# Fitting a nanobody to a clostridial flavin reductase-like protein

This site mixes tryptophans, small polar residues and charged side chains. A binder must cover its nonpolar surfaces without stripping water from polar groups that then find no partner. The target is a flavin reductase-like domain-containing protein from Clostridia, and the binder is a nanobody.

Target sequence: MKQINICDLKENAVKLIRDDWALLTAADENKGSCNPMTVSWGGIGELWGKDTATVYVRESRYTKTLIDKENYFSLCFFEPEFKKALSFCGSHSGRDCDKIKETGLTPVYDEKAPYFKEAKIVLICKKEACLYLDEKSFIDKEIMPKWYSDHDMHYIYFSEIEKVLISESF

Starting nanobody: EVQLVESGGGLVQPGRSLTLSCAASGSTFDFPYSGWYRQAPGKQRELVAAIVRGDLTDADSVKGRFTISRDNAKNSIYLQMNSLRPEDTALYYCARSPDPFSEKHYWGQGTQVTVSS

Predicted structure:
Amino acid sequence: MKQINICDLKENAVKLIRDDWALLTAADENKGSCNPMTVSWGGIGELWGKDTATVYVRESRYTKTLIDKENYFSLCFFEPEFKKALSFCGSHSGRDCDKIKETGLTPVYDEKAPYFKEAKIVLICKKEACLYLDEKSFIDKEIMPKWYSDHDMHYIYFSEIEKVLISESF
Amino acid sequence: EVQLVESGGGLVQPGRSLTLSCAASGSTFDFPYSGWYRQAPGKQRELVAAIVRGDLTDADSVKGRFTISRDNAKNSIYLQMNSLRPEDTALYYCARSPDPFSEKHYWGQGTQVTVSS
């Protein structure tokens, strides 16, 4: 992996998140390793004078319990051949299985957050703020019944992108 | 309340085909995650095929034989099962979620598929 400036990243952020998906990855002290969770919602932008990644984590996710304990997490993006692994990480809980073992992904621990060797792009993110997405916040009243009928709300995490790594074969 | 109802199970001979259906009711929203699972006696429930926002996957155990499809107008998903084998005998469940990546799903009660002579 080599470090770049985020402004030199050629990929469209919306396509990366929406179409390629990412693994939100946090240290997992319970297992002595890490835990990935697939996301296809989020943002890359600018806030508080910092390059910022925004992620959404439902209250019920195992990853929520981990990210809340950590100052850092990573967002890892992959080539299309990893879609089966990403689908697995998005539909299974780290409470119930070892996602690293099930997918065969290779964790790397040489940064402030764990990430995966197989990733094409890695964002090392420092948590800065967390906001509960209260149902009172919805101006569009159709959102609550469509996405939150079980009241499993998202928390919004704002993070500084401290480091951008790309695969040397990317 | 969201309810998922499977249908189309039954007894079939090896090598034959069967189509399962799952109709959703009590929802006005889409299900970007949709999957078919099965559970054989004494085994854990396993995913056999899924749609995630339009990307299709299937399990290695059914690779190329089972095809999931979706009809949004009928709020339904289907599982086309071809070249059935005795090891495909299981209780088949549909699972759907309005979150494309959720650990929790709405589940149906299941439909039995039995493959034997």

Numbering is sequential along each chain and follows no antibody scheme. Each step compares a nanobody variant with the baseline, the best design so far. All structures and outcomes are computed, and none is confirmed by experiment.

## 1. P98→A and E103→I

P98→A and E103→I, both in CDR3, leave predicted binding essentially unchanged. Alanine, like proline, only grazes target K146 and W147. Isoleucine keeps glutamate's packing against target R61, H92 and S93, but gives up salt bridges to R61 and R95 and a hydrogen bond to S93. The charge at 103 therefore seems dispensable. The baseline stays.

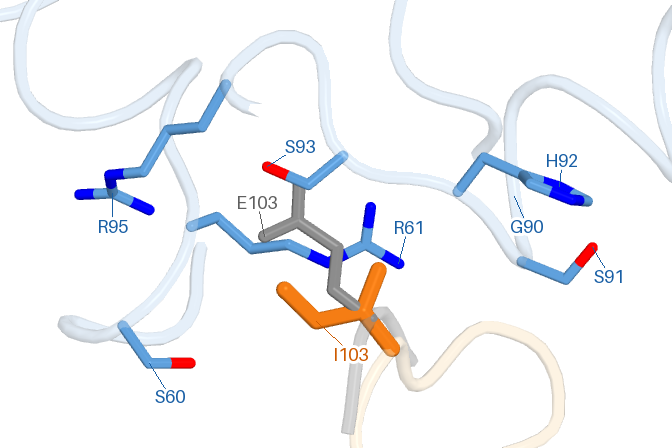
E103→I beside target R61, H92, S93 and R95, with the old side chain gray, the new one orange and target residues blue. These views use one predicted model apiece and draw its polar contacts as dashes; some don't hold up in repeat predictions, and the text doesn't count them.

## 2. P32→V and D99→W

P32→V in CDR1 with D99→W in CDR3 is predicted to impair binding. P32 has no lasting target contact, whereas D99 lies against target R58 and forms a salt bridge. The variant cannot be placed reliably on the target. Trading a charge pair for a bulky ring is a plausible cause, and neither mutation is kept.

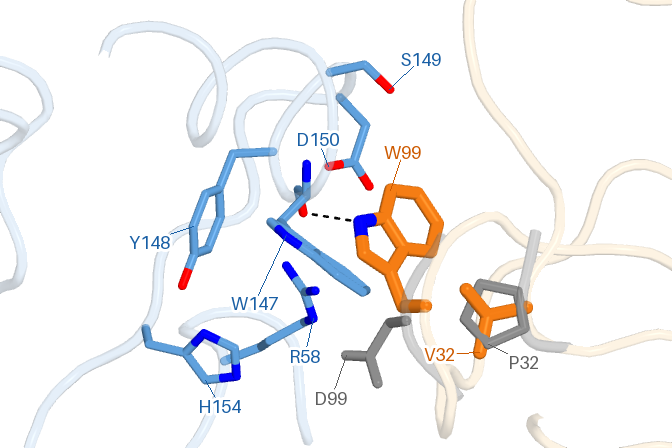
D99→W and P32→V, with target R58, W147, D150 and H154.

## 3. Y33→F and P100→Q

With Y33→F in CDR1 and P100→Q in CDR3, predicted binding is weaker. In the baseline, Y33 rests against target S91 and P100 against target W41. The variant has no dependable bound model, so the missing hydroxyl, the loss of proline's rigid ring, or both could be responsible. The pair is dropped.

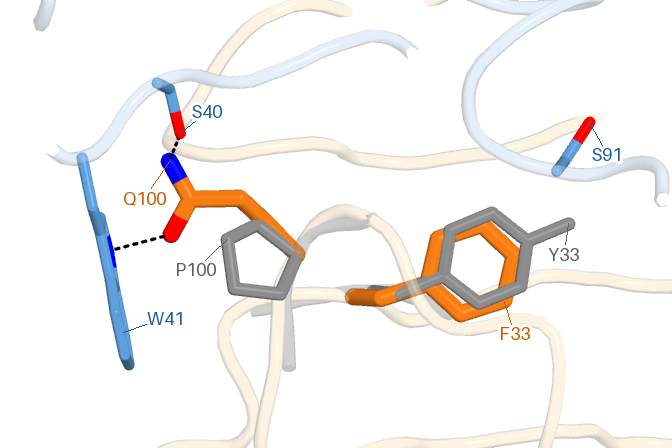
P100→Q and Y33→F, with target S40, W41 and S91.

## 4. D30→K and Y33→L

The CDR1 mutations D30→K and Y33→L give a predicted loss. D30 makes no persistent contact, Y33 meets target S91, and the variant's placement is uncertain. Leucine may replace the flat ring poorly, or nearby target K146 may repel the lysine. The starting design remains the baseline.

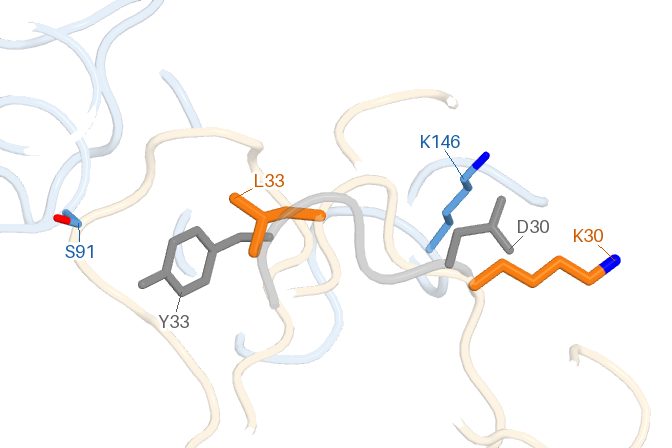
D30→K and Y33→L, with target S91 and K146.

## 5. R53→Y and D55→Y

R53→Y and D55→Y, in CDR2, are predicted to improve binding. R53 hydrogen-bonds to target S40, while Y53 packs there and hydrogen-bonds to target W41. At 55, tyrosine keeps the contact with target W21 and replaces a salt bridge to target K83 with packing. Elsewhere, target R61 switches its salt bridge from binder E103 to D99.

Aromatic rings probably suit this patch because they can cover tryptophan and the hydrocarbon stem of lysine while still offering a hydroxyl. Both mutations enter the baseline.

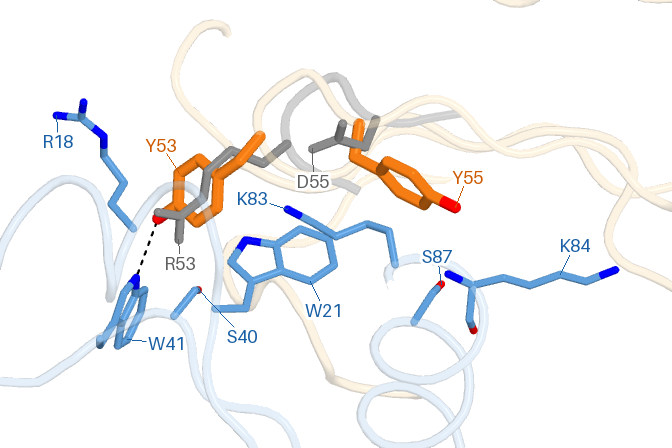
R53→Y and D55→Y, with target W21, S40, W41 and K83.

## 6. Y55→M and F101→D

Y55→M with F101→D brings a large predicted loss. Y55 covers target W21 and K83. F101, in CDR3, nestles among target W21, T38, V39, S40 and G90, with a backbone hydrogen bond to R61. No reliable complex emerges for the variant. Burying a carboxylate in that pocket is probably costly, although losing the tyrosine may contribute. Both are discarded.

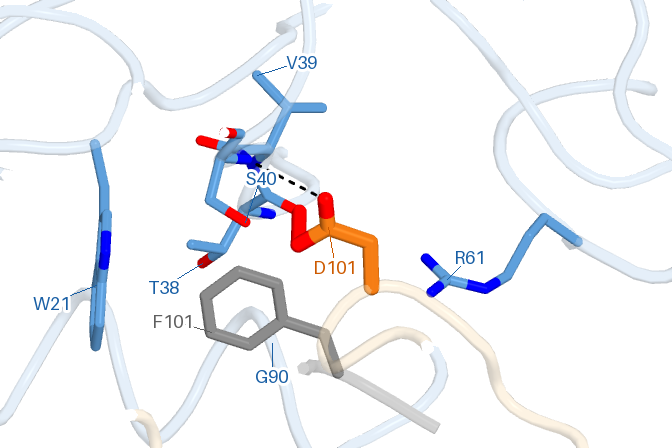
F101→D, with target W21, T38, V39, S40, R61 and G90.

## 7. T57→Y and F101→E

T57→Y and F101→E make the nanobody far less likely to bind, by the model. T57, in CDR2, only brushes target S87, while F101 fills its pocket. The variant's binding geometry is unresolved. An acid at 101 is common to this step and the previous one, which suggests that the pocket rejects negative charge. The baseline holds.

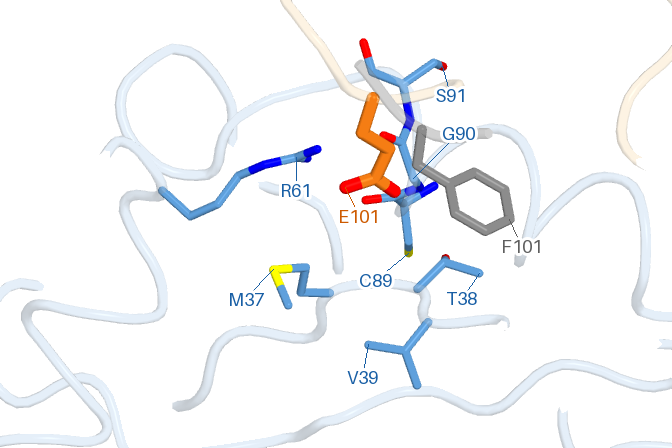
F101→E laid onto the earlier design's pose, with target T38, V39, R61 and G90.

## 8. S27→L and P98→Y

S27→L in CDR1 with P98→Y is predicted to diminish binding. Position 27 loses its backbone hydrogen bond to target K146. P98 packs against target W147 in this baseline, but tyrosine merely skims K146, W147 and S149. The larger side chains apparently fit this helix less closely, and neither is retained.

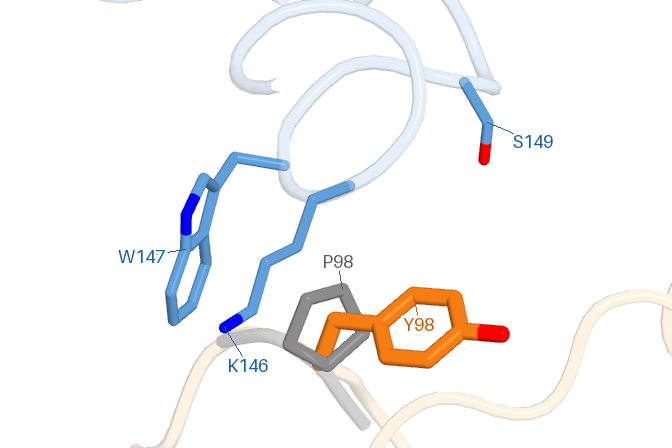
P98→Y, with target K146, W147 and S149.

## 9. V52→I and E103→L

V52→I in CDR2 and E103→L yield a predicted gain. Isoleucine keeps valine's contact with target W21 and also reaches S87. E103 by now lies only loosely against target S91, H92 and S93, whereas leucine packs against these and R61. Binder Y53 adds a hydrogen bond to target S40, and Y55 spreads onto target K84 and S87, though D99 loses its salt bridge to target R61.

Closer packing seems to outweigh the lost charge pair. Both mutations are carried forward.

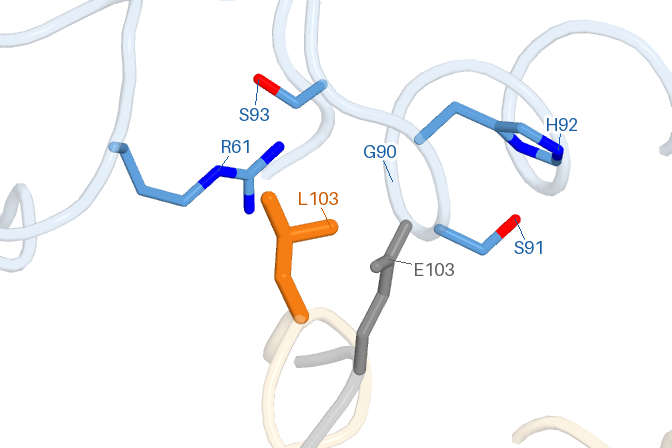
E103→L, with target R61, S91, H92 and S93.

## 10. F29→Y and P32→D

Predicted binding is weaker after F29→Y and P32→D in CDR1. F29 leans on target K146, a contact tyrosine fails to hold, and neither residue at 32 engages the target steadily. Binder D30 gains a salt bridge to K146 and Y33 reaches target W41 and W147, but binder I52 and Y53 lose contacts. The cost may thus extend into CDR2. The baseline is unchanged.

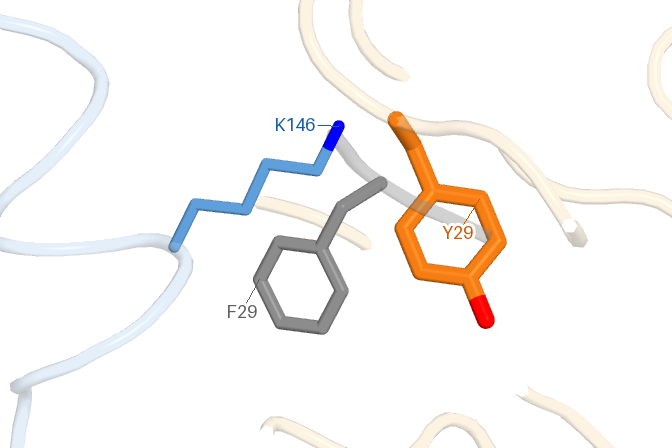
F29→Y, with target K146.

## 11. P100→D and Y106→R

P100→D and Y106→R, in CDR3, are predicted to impair binding severely. Aspartate keeps proline's contact with target W41 and adds hydrogen bonds to S40, while arginine preserves tyrosine's hydrogen bond to target S149. However, binder Y53 loses its own bond to S40 and its packing on W21, and Y55 leaves target K84. The new bonds may not repay the cost of dehydrating a charge. Neither mutation is kept.

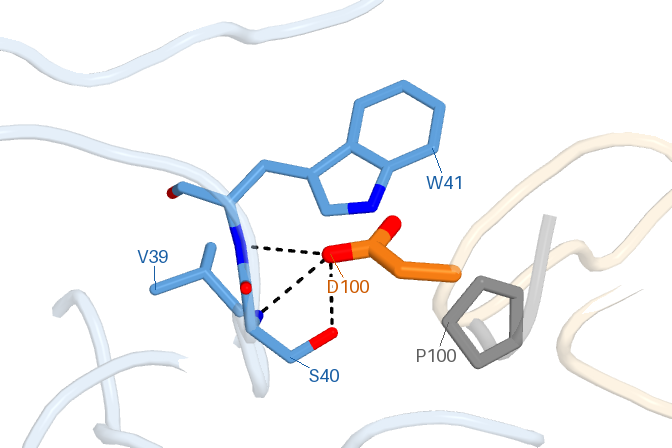
P100→D, with target V39, S40 and W41.

## 12. F101→L and K104→I

With F101→L and K104→I in CDR3, predicted binding is much weaker. Leucine touches the same pocket residues as phenylalanine, and isoleucine loses only lysine's faint contact with target D150 and D152. Binder Y53 and Y55 shed contacts as in step 11. These changes hardly explain so large an effect, though leucine may underfill the pocket and the lysine's charge may matter. The pair is set aside.

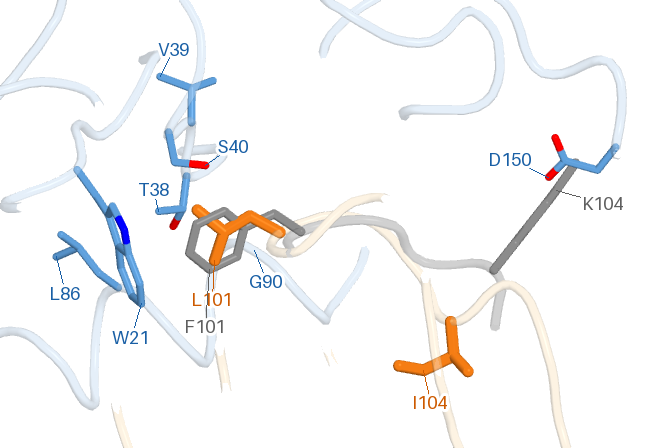
F101→L and K104→I, with target W21, V39, G90 and D150.

## 13. T57→D and P100→S

T57→D with P100→S produces a predicted loss. Aspartate turns threonine's marginal contacts into a salt bridge with target K84 and a hydrogen bond to S87. Serine trades proline's packing on target W41 for a hydrogen bond to S40, and binder Y53 loses hold of target W21 and S40. As in step 11, a polar residue at 100 may compete with Y53. The baseline stands.

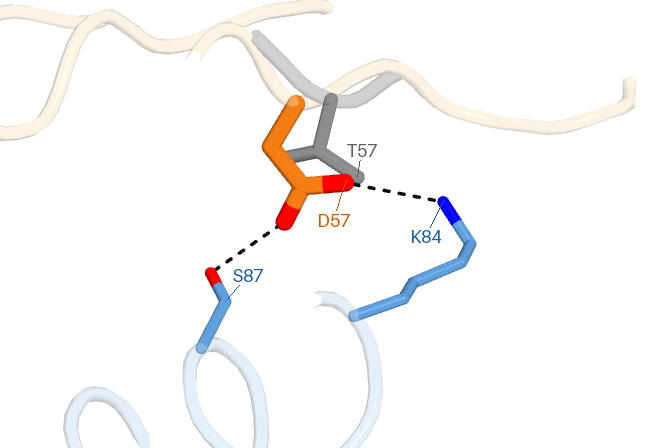
T57→D, with target K84 and S87.

## 14. F29→W and G54→D

F29→W and G54→D are predicted to boost binding. Tryptophan extends phenylalanine's contact with target K146 to P145, while position 54, in CDR2, has no stable contact before or after. Binder P98 gains packing on K146 and a backbone hydrogen bond to target W147, and binder K104 forms a salt bridge with target D150. The broader ring plausibly seats the loops against this helix, although its effect is not isolated. Both join the baseline.

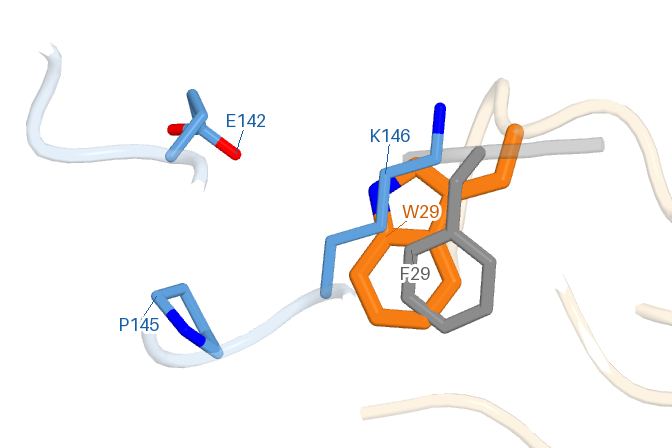
F29→W, with target E142, P145 and K146.

## 15. W29→F and L103→E

W29→F and L103→E, which restore the starting residues, cause a large predicted loss. Phenylalanine keeps target K146 but loses P145, and binder P98 loses its recent gains. Glutamate forms salt bridges with target R61 and R95 and a hydrogen bond to S93, yet lacks leucine's packing on S91 and H92. Across the pair, surface coverage appears to count for more than charge pairing. The baseline keeps W29 and L103.

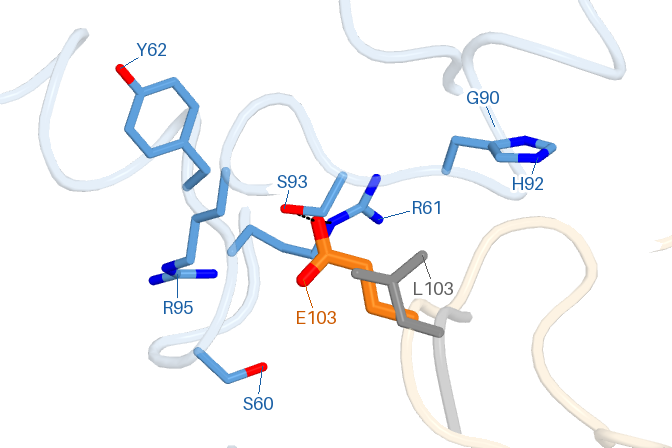
L103→E, with target R61, H92, S93 and R95.

## What this target wants from a binder

The best design comes from step 14 and carries F29→W, V52→I, R53→Y, G54→D, D55→Y and E103→L. Its predicted binding is far stronger than the starting design's, and its interface is modelled with confidence.

Final nanobody: EVQLVESGGGLVQPGRSLTLSCAASGSTWDFPYSGWYRQAPGKQRELVAAIIYDYLTDADSVKGRFTISRDNAKNSIYLQMNSLRPEDTALYYCARSPDPFSLKHYWGQGTQVTVSS

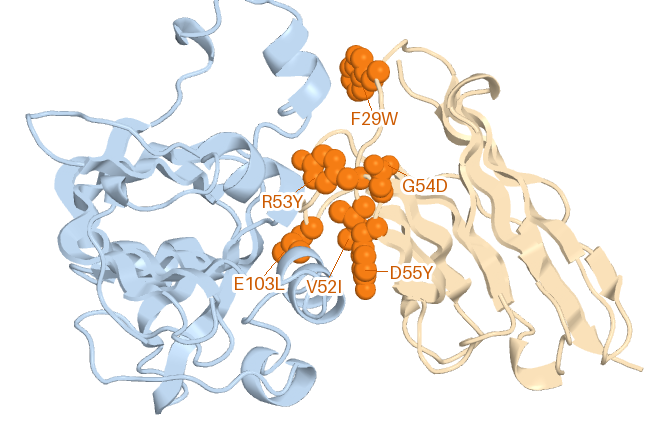
The final complex, with the target pale blue, the binder pale orange and side chains that differ from the start as orange spheres.

Because mutations come in pairs, preferences at single positions are inferences. In CDR3, the predictions favor phenylalanine at 101 in the pocket beside target W21, proline at 100 against target W41, and leucine at 103 over target S91 to S93. In CDR2, they favor isoleucine at 52 and tyrosines at 53 and 55, gathered around W21. In CDR1, they favor tryptophan at 29 against target P145 and K146, with tyrosine retained at 33. Salt bridges complete the modelled interface, linking binder D30, D60, D99 and K104 to target K146, K84, R58 and D150, respectively.

The predictions argue against acids or leucine at 101, polar replacements at 100, and bulky aromatics at 98 or 99. They also disfavor adding a salt bridge or hydrogen bond at the expense of close packing.